# Designing a minibinder against a Bacteroidaceae MarR protein

The binder covers a mostly helical surface of the regulatory protein MarR from Bacteroidaceae. Leucine, phenylalanine and methionine form a nonpolar strip there, bordered by arginines, with a lysine-bearing loop nearby. Every structure and binding outcome below is computed, and none has been measured.

Target sequence: MEKESAAFRELMLQLFRTRMTFRRAVQRALKKTEAGITFEMLQVLRCLWEEQGISQQVLAERIAKGKAALSNLIMNLEKKNYVYRLENPSDRRNKQVFLSEEGSLFYKRISIALDAIYESAGVAIGLEKVKSMSADLKLTGDVLEKV

Starting binder, 73 residues: DEDFFDRIMVARIEAAVASVSGSEEGLDAAHEALKARARELNKDGDPFDLEEFLFYLDALIQQAKDELRARQQ

Predicted complex (target, then binder):
Amino acid sequence: MEKESAAFRELMLQLFRTRMTFRRAVQRALKKTEAGITFEMLQVLRCLWEEQGISQQVLAERIAKGKAALSNLIMNLEKKNYVYRLENPSDRRNKQVFLSEEGSLFYKRISIALDAIYESAGVAIGLEKVKSMSADLKLTGDVLEKV
Amino acid sequence: DEDFFDRIMVARIEAAVASVSGSEEGLDAAHEALKARARELNKDGDPFDLEEFLFYLDALIQQAKDELRARQQ
């Protein structure tokens, strides 16, 4: 019983460390672009890459940020000409957000660097081991949902 | 402006905890100091980010205490 708690606690520590290490790897790639894009700004660009024209409200929900924080992220991205906003005809306060041509080209470029990070890590760890860890993390998440 | 997690240096936090890992009193003092620092760094930030980080600190300190107790047996 005590051993199970200690082992699970260690797993949670390793998950946090891994998330921070991944964040830093992405930040290094972003820094090389010299575009002044933060990790959070990249999250916005990724969401728009997946679906253009979503409302600011939906976008805030998807990246789990408050309205003020998201508004600042969008404003900074607009200053860089990476996104633009159009009025929603039915709600002028809830504007739709789009990738500009420059934003789309930036996302394509940074995606290559992100894929290189994923490939490098996957090769170093090994495909079979990565798949096994993914399945174990899915199981862990399913268990935590029930507790 | 940097996000809360951009300002967090995990390696430095873990080194600081290791430097005081020889006593529970030192670990408790480090725990409180790190929590206070995190709250200050996140005072205008997302409270969920702070909460996640505080869970990490709790686990890190408990692990260090467990290791200390094991060495003293």

The binder meets this surface mainly through its N-terminal loop and helices 1 and 3. Each mutant is built from and compared with the incumbent, the best design so far.

## D6L

D6L is predicted to be very harmful to binding, and is dropped. In the binder's N-terminal loop, Asp6 forms a salt bridge with target Arg23 and a hydrogen bond to Gln27. Leucine can make neither, which may be why the mutant has no reliable pose.

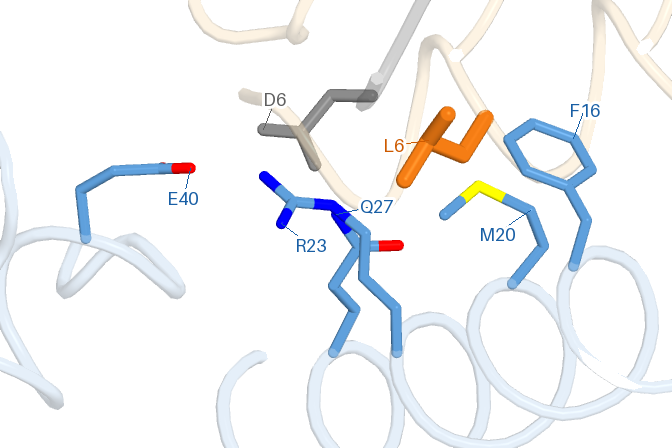
D6L laid onto the earlier pose near target Arg23, Gln27 and Glu40, with the old side chain gray, the new one orange and target residues blue. Here and below, any dashes link polar atoms that lie close in one sampled model; the text goes by what most predictions agree on, which may be fewer bonds.

## F5E and A59E

The F5E/A59E mutant is predicted to be neither stronger nor weaker, so the incumbent stays. Binder position 5 stops packing against target Phe16, Met20 and Arg23, and neighboring Asp6 loses its polar contacts. On binder helix 3, Glu59 still touches target Leu13 and gains a salt bridge with Arg9, possibly offsetting those losses.

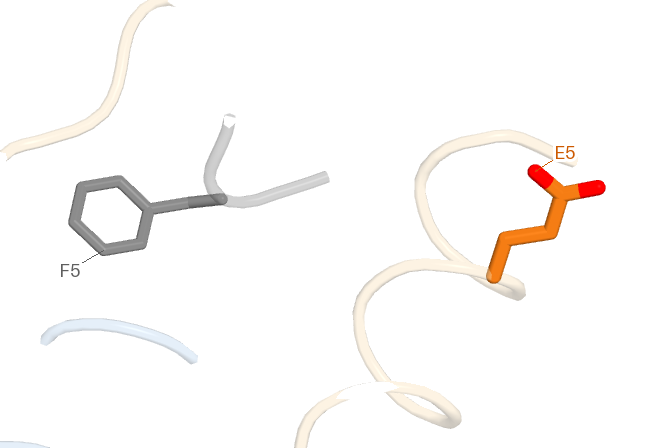
F5E, with the old binder laid onto the new pose and no target residue close enough to draw.

## F5Y, Y56M, L60A and Q63T

Prediction places this mutant far below the incumbent, which stays. No credible pose emerges. The substitutions alter binder Phe5 and three helix 3 residues around target Leu13, including Tyr56, which also covers Phe16, and Gln63, which hydrogen-bonds to Glu10. Smaller helix 3 side chains may leave the nonpolar strip poorly covered.

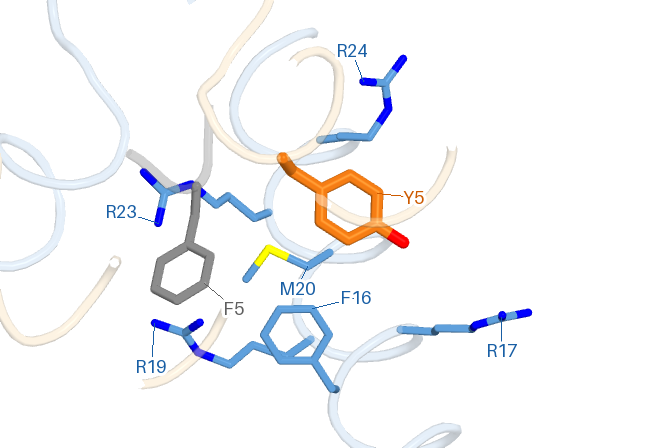
F5Y near target Phe16, Met20 and Arg23.

## D3E and R7K

The modelled D3E/R7K complex binds more tightly, and this mutant becomes the incumbent. In the binder's N-terminal loop, Glu3 gives up aspartate's salt bridge with target Arg23, touches Thr38 and remains beside the like-charged Glu40. Binder position 7 has no consistent contact before or after. These contacts do not readily explain the gain.

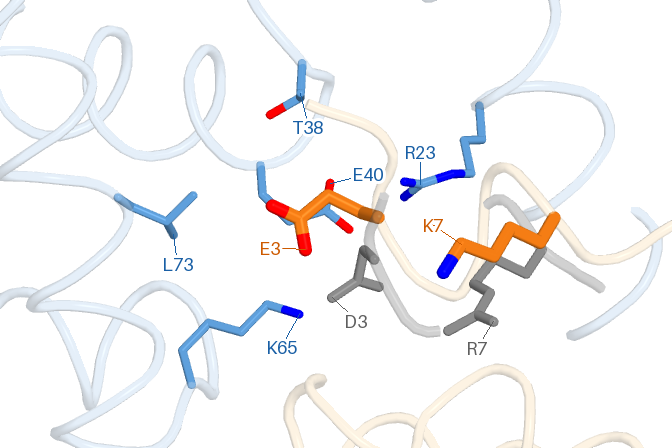
D3E and R7K, with target Arg23, Thr38 and Glu40.

## F48K

F48K behaves as an improved binder in the predictions and is carried forward. On binder helix 3, Phe48 only grazes target Gly66, whereas lysine lies against both Lys65 and Gly66. A flexible chain with a water-friendly tip plausibly fits this loop better than a rigid ring, despite the nearby positive charge.

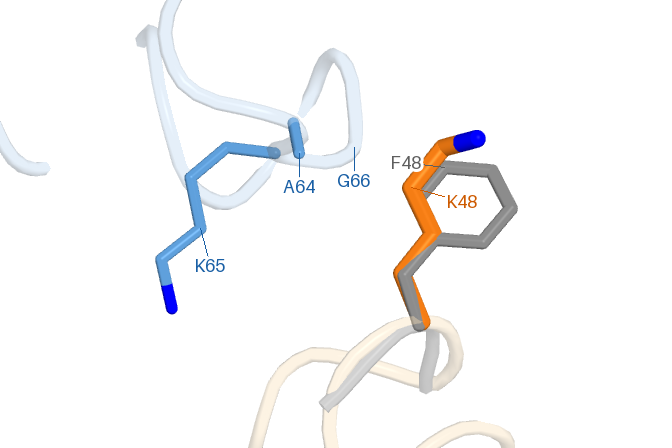
F48K beside target Ala64, Lys65 and Gly66.

## E3D, F5S, D6E and V10T

Predicted affinity after these substitutions is greatly reduced, and none is kept. Binder Ser5 loses the ring's packing on target Phe16, Met20 and Arg23, while Glu6 touches Gln27 without aspartate's hydrogen bond or its Arg23 salt bridge. Binder Asp3 stays beside target Glu40, and Thr10 brings a hydroxyl to nonpolar Phe16 and Met20. A loosened N-terminal loop is a likely cause, though no substitution is isolated.

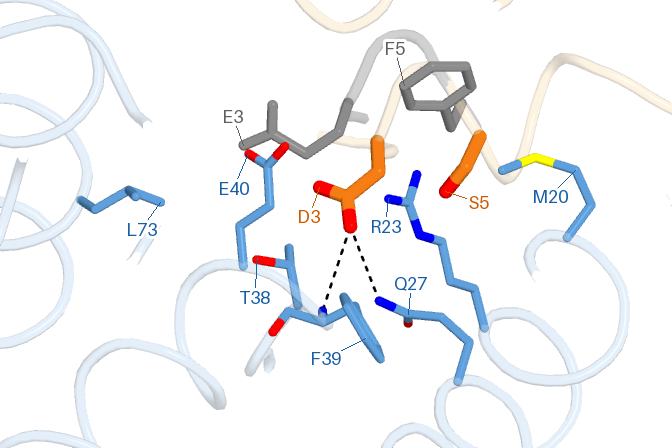
E3D and F5S near target Met20, Arg23, Thr38 and Glu40.

## Q62E

For predicted binding, Q62E is inconsequential, and it is not adopted. Both glutamine and glutamate rest against target Arg9 from binder helix 3. The added charge forms no salt bridge, which may explain why it brings nothing.

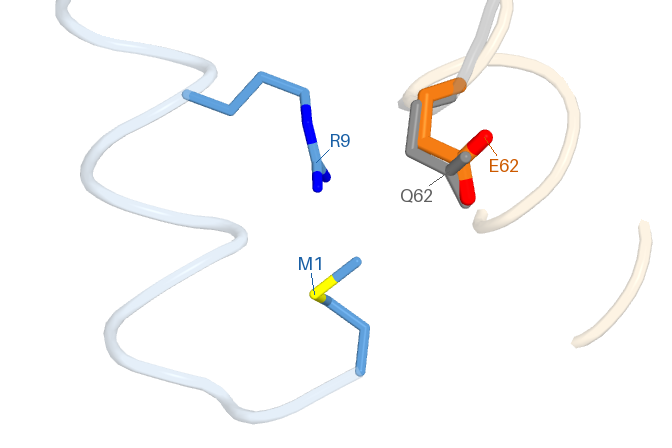
Q62E with target Met1 and Arg9.

## E3W, D46E, A59G and Q63S

This mutant is predicted to be by far the weaker binder and is discarded, with no dependable pose. Binder Glu3, beside target Glu40, becomes bulky, and Asp46, against the target's Lys65 loop, lengthens. Binder Ala59 and Gln63, both on target Leu13, shrink, and glycine may also destabilize helix 3. The individual costs cannot be separated.

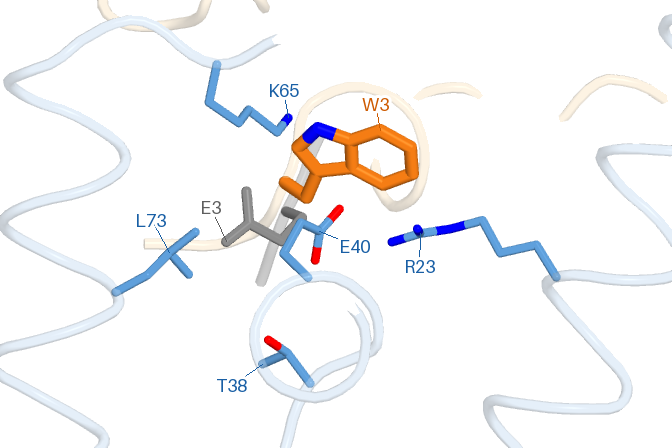
E3W near target Arg23, Thr38 and Glu40.

## K48I and D66L

Computation places K48I/D66L below the incumbent, which stays. Binder Ile48 keeps contact with target Lys65 but loses Gly66. Further along binder helix 3, Leu66 merely brushes target Arg9, where aspartate made a salt bridge. Either loss could matter, and a new salt bridge from binder Asp46 to target Lys65 apparently fails to compensate.

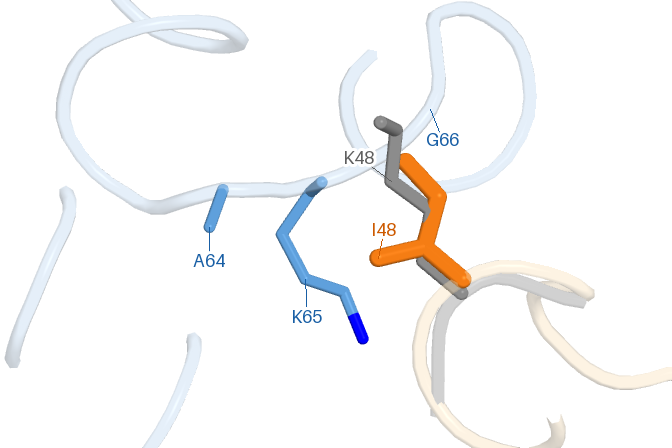
K48I beside target Ala64, Lys65 and Gly66.

## D46E

The D46E complex is predicted to bind less tightly, so aspartate stays. In the loop before binder helix 3, glutamate retains the hydrogen bond to the target's Gly66 backbone but loses packing on Ala69. Binder Lys48 also shifts from target Lys65 to Ala64. With charge unchanged, the extra methylene probably spoils the local fit.

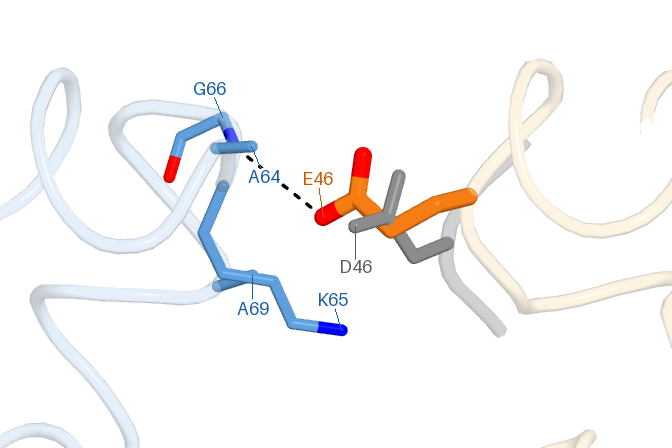
D46E with target Ala64, Lys65, Gly66 and Ala69.

## M9D and A11P

M9D/A11P behaves computationally as the incumbent's equal and is not kept. Binder Met9, in the N-terminal loop, only skims target Arg24. Aspartate makes no lasting contact despite its complementary charge, and binder Ile8 loses a backbone hydrogen bond to that arginine. Position 11, on binder helix 1, stays clear of the target.

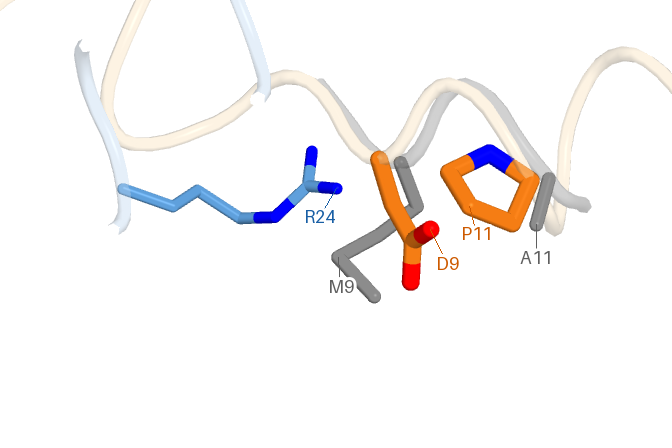
M9D and A11P, with target Arg24.

## M9F, A11P, E14D and E25A

Predicted affinity after these substitutions is improved, and all pass into the new incumbent. Binder Phe9 packs against target Arg24, a reasonable partner for an aromatic ring, and Asp14 on helix 1 preserves the salt bridge to target Arg17. Binder Pro11 and Ala25, the latter on helix 2, make no steady contact.

Elsewhere, binder Glu3 and Asp46 gain salt bridges with target Lys65, and binder Glu52 packs on target Phe16. Phe9 is a plausible contributor, but no mutant isolates it.

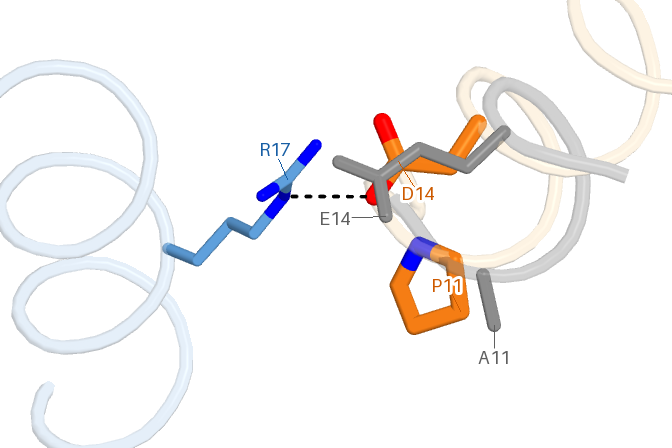
E14D and A11P, with target Arg17.

## D46Q, E52D, Y56K and L60M

Together these substitutions are predicted to be severely harmful, and they are dropped. No trustworthy pose remains. Binder position 46 loses the charge that pairs with target Lys65, and Glu52, which reaches target Arg19, is shortened. Lysine replaces the binder ring lying on target Leu13, Phe16 and Arg17, probably a poor match for a nonpolar, arginine-edged patch. Binder position 60 changes beside the same patch.

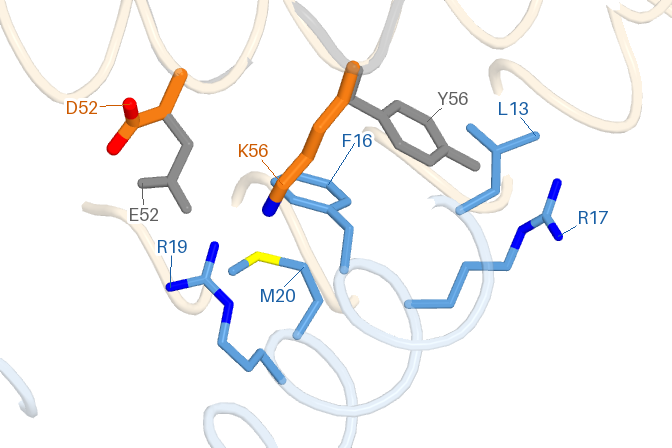
Y56K and E52D laid onto the earlier pose near target Leu13, Phe16, Arg17 and Arg19.

## E3I, F9Y, D46L and Q62V

This mutant is expected to bind much more weakly than the incumbent, which stays. It has no convincing pose. Replacing binder Glu3 and Asp46 with hydrocarbons removes their salt bridges to target Lys65, a plausible cause. The changes facing target Arg24 and Arg9, at binder positions 9 and 62, may also contribute.

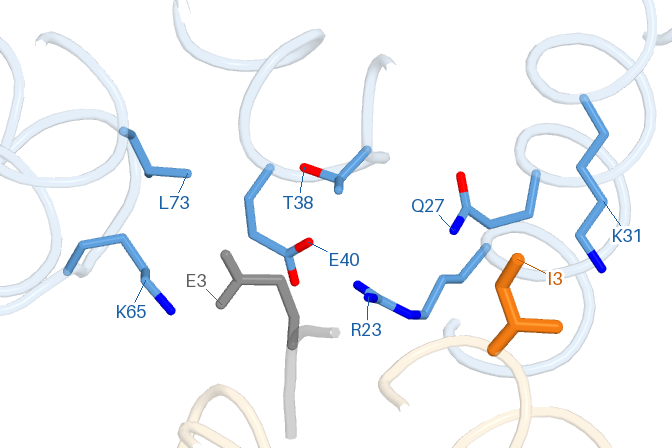
E3I laid onto the earlier pose near target Thr38, Glu40 and Lys65.

## E3D, F5N, Y56W and D66H

Prediction puts this mutant far below the incumbent, and it is set aside. Binder Asn5 leaves target Phe16 and Met20, Trp56 loses tyrosine's packing and hydrogen bond with target Arg17, and His66 trades the Arg9 salt bridge for contact with target Ala6. Binder Asp3 gains a salt bridge to target Arg23, apparently too little against these scattered losses.

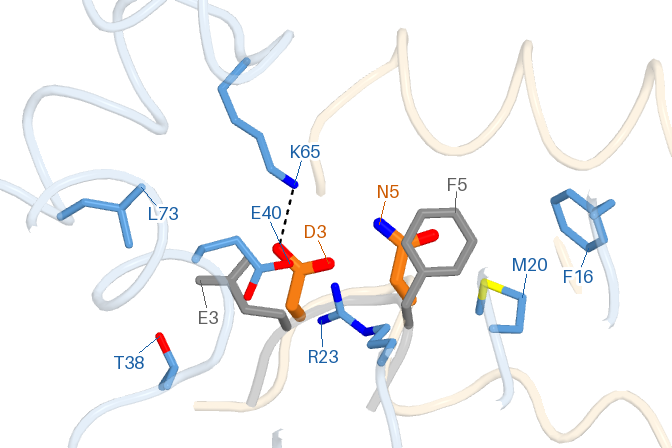
E3D and F5N near target Phe16, Met20, Arg23 and Lys65.

## L60M

The modelled L60M complex binds less tightly, so leucine stays. Either side chain only grazes target Leu13 and Arg17 from binder helix 3. However, binder Tyr56 loses its contacts with target Arg17, and binder Glu52 leaves target Phe16. Leucine may therefore help indirectly, by positioning its neighbors.

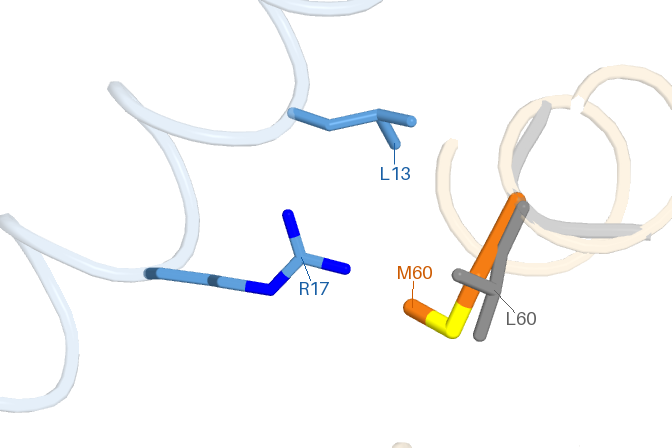
L60M beside target Leu13 and Arg17.

## Q62T

Q62T behaves as an equivalent binder in the predictions and is not adopted. Threonine rests on target Arg9 as glutamine and glutamate do, suggesting that binder position 62 accepts varied polar side chains.

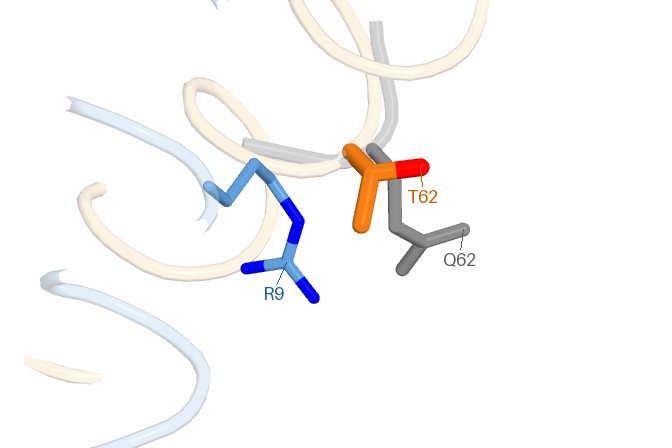
Q62T beside target Arg9.

## The best design and what the target favors

The best design carries D3E, R7K, M9F, A11P, E14D, E25A and F48K. It is predicted to bind far better than the start, with a confidently modelled interface.

Final sequence: DEEFFDKIFVPRIDAAVASVSGSEAGLDAAHEALKARARELNKDGDPKDLEEFLFYLDALIQQAKDELRARQQ

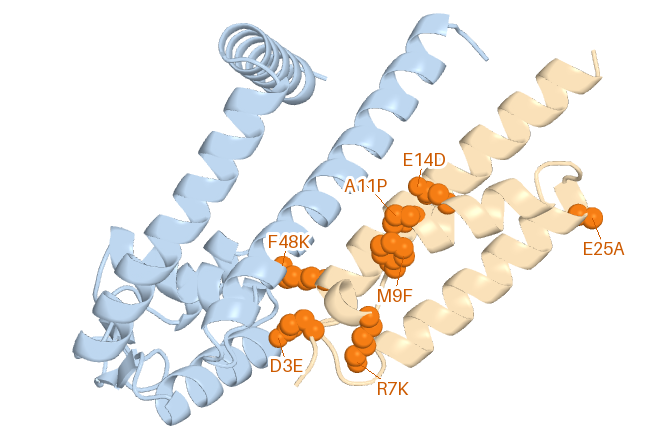
The final complex, with the target pale blue, the binder pale orange and side chains that differ from the start as orange spheres.

The predictions favor covering target Leu13, Phe16 and Met20 with binder Phe5, Val10, Tyr56 and Ala59, supported by Leu60 and Gln63. Phe5 is replaced without net cost only alongside A59E. Around that strip, they favor acids facing the target's basic residues: Asp6 for Arg23, Asp14 for Arg17, Glu52 for Arg19, Asp66 for Arg9, and Glu3, Asp46 and Asp49 for Lys65. Many of these assignments rest on modelled contacts or combined substitutions.

Single substitutions give the firmest guidance. At binder positions, the predictions favor aspartate over leucine at 6, aspartate over glutamate at 46, lysine over phenylalanine at 48 and leucine over methionine at 60, while position 62 tolerates polar alternatives. They argue against replacing salt-bridging acids with hydrocarbons, shrinking several side chains over target Leu13 at once, or assuming that a conservative substitution is harmless.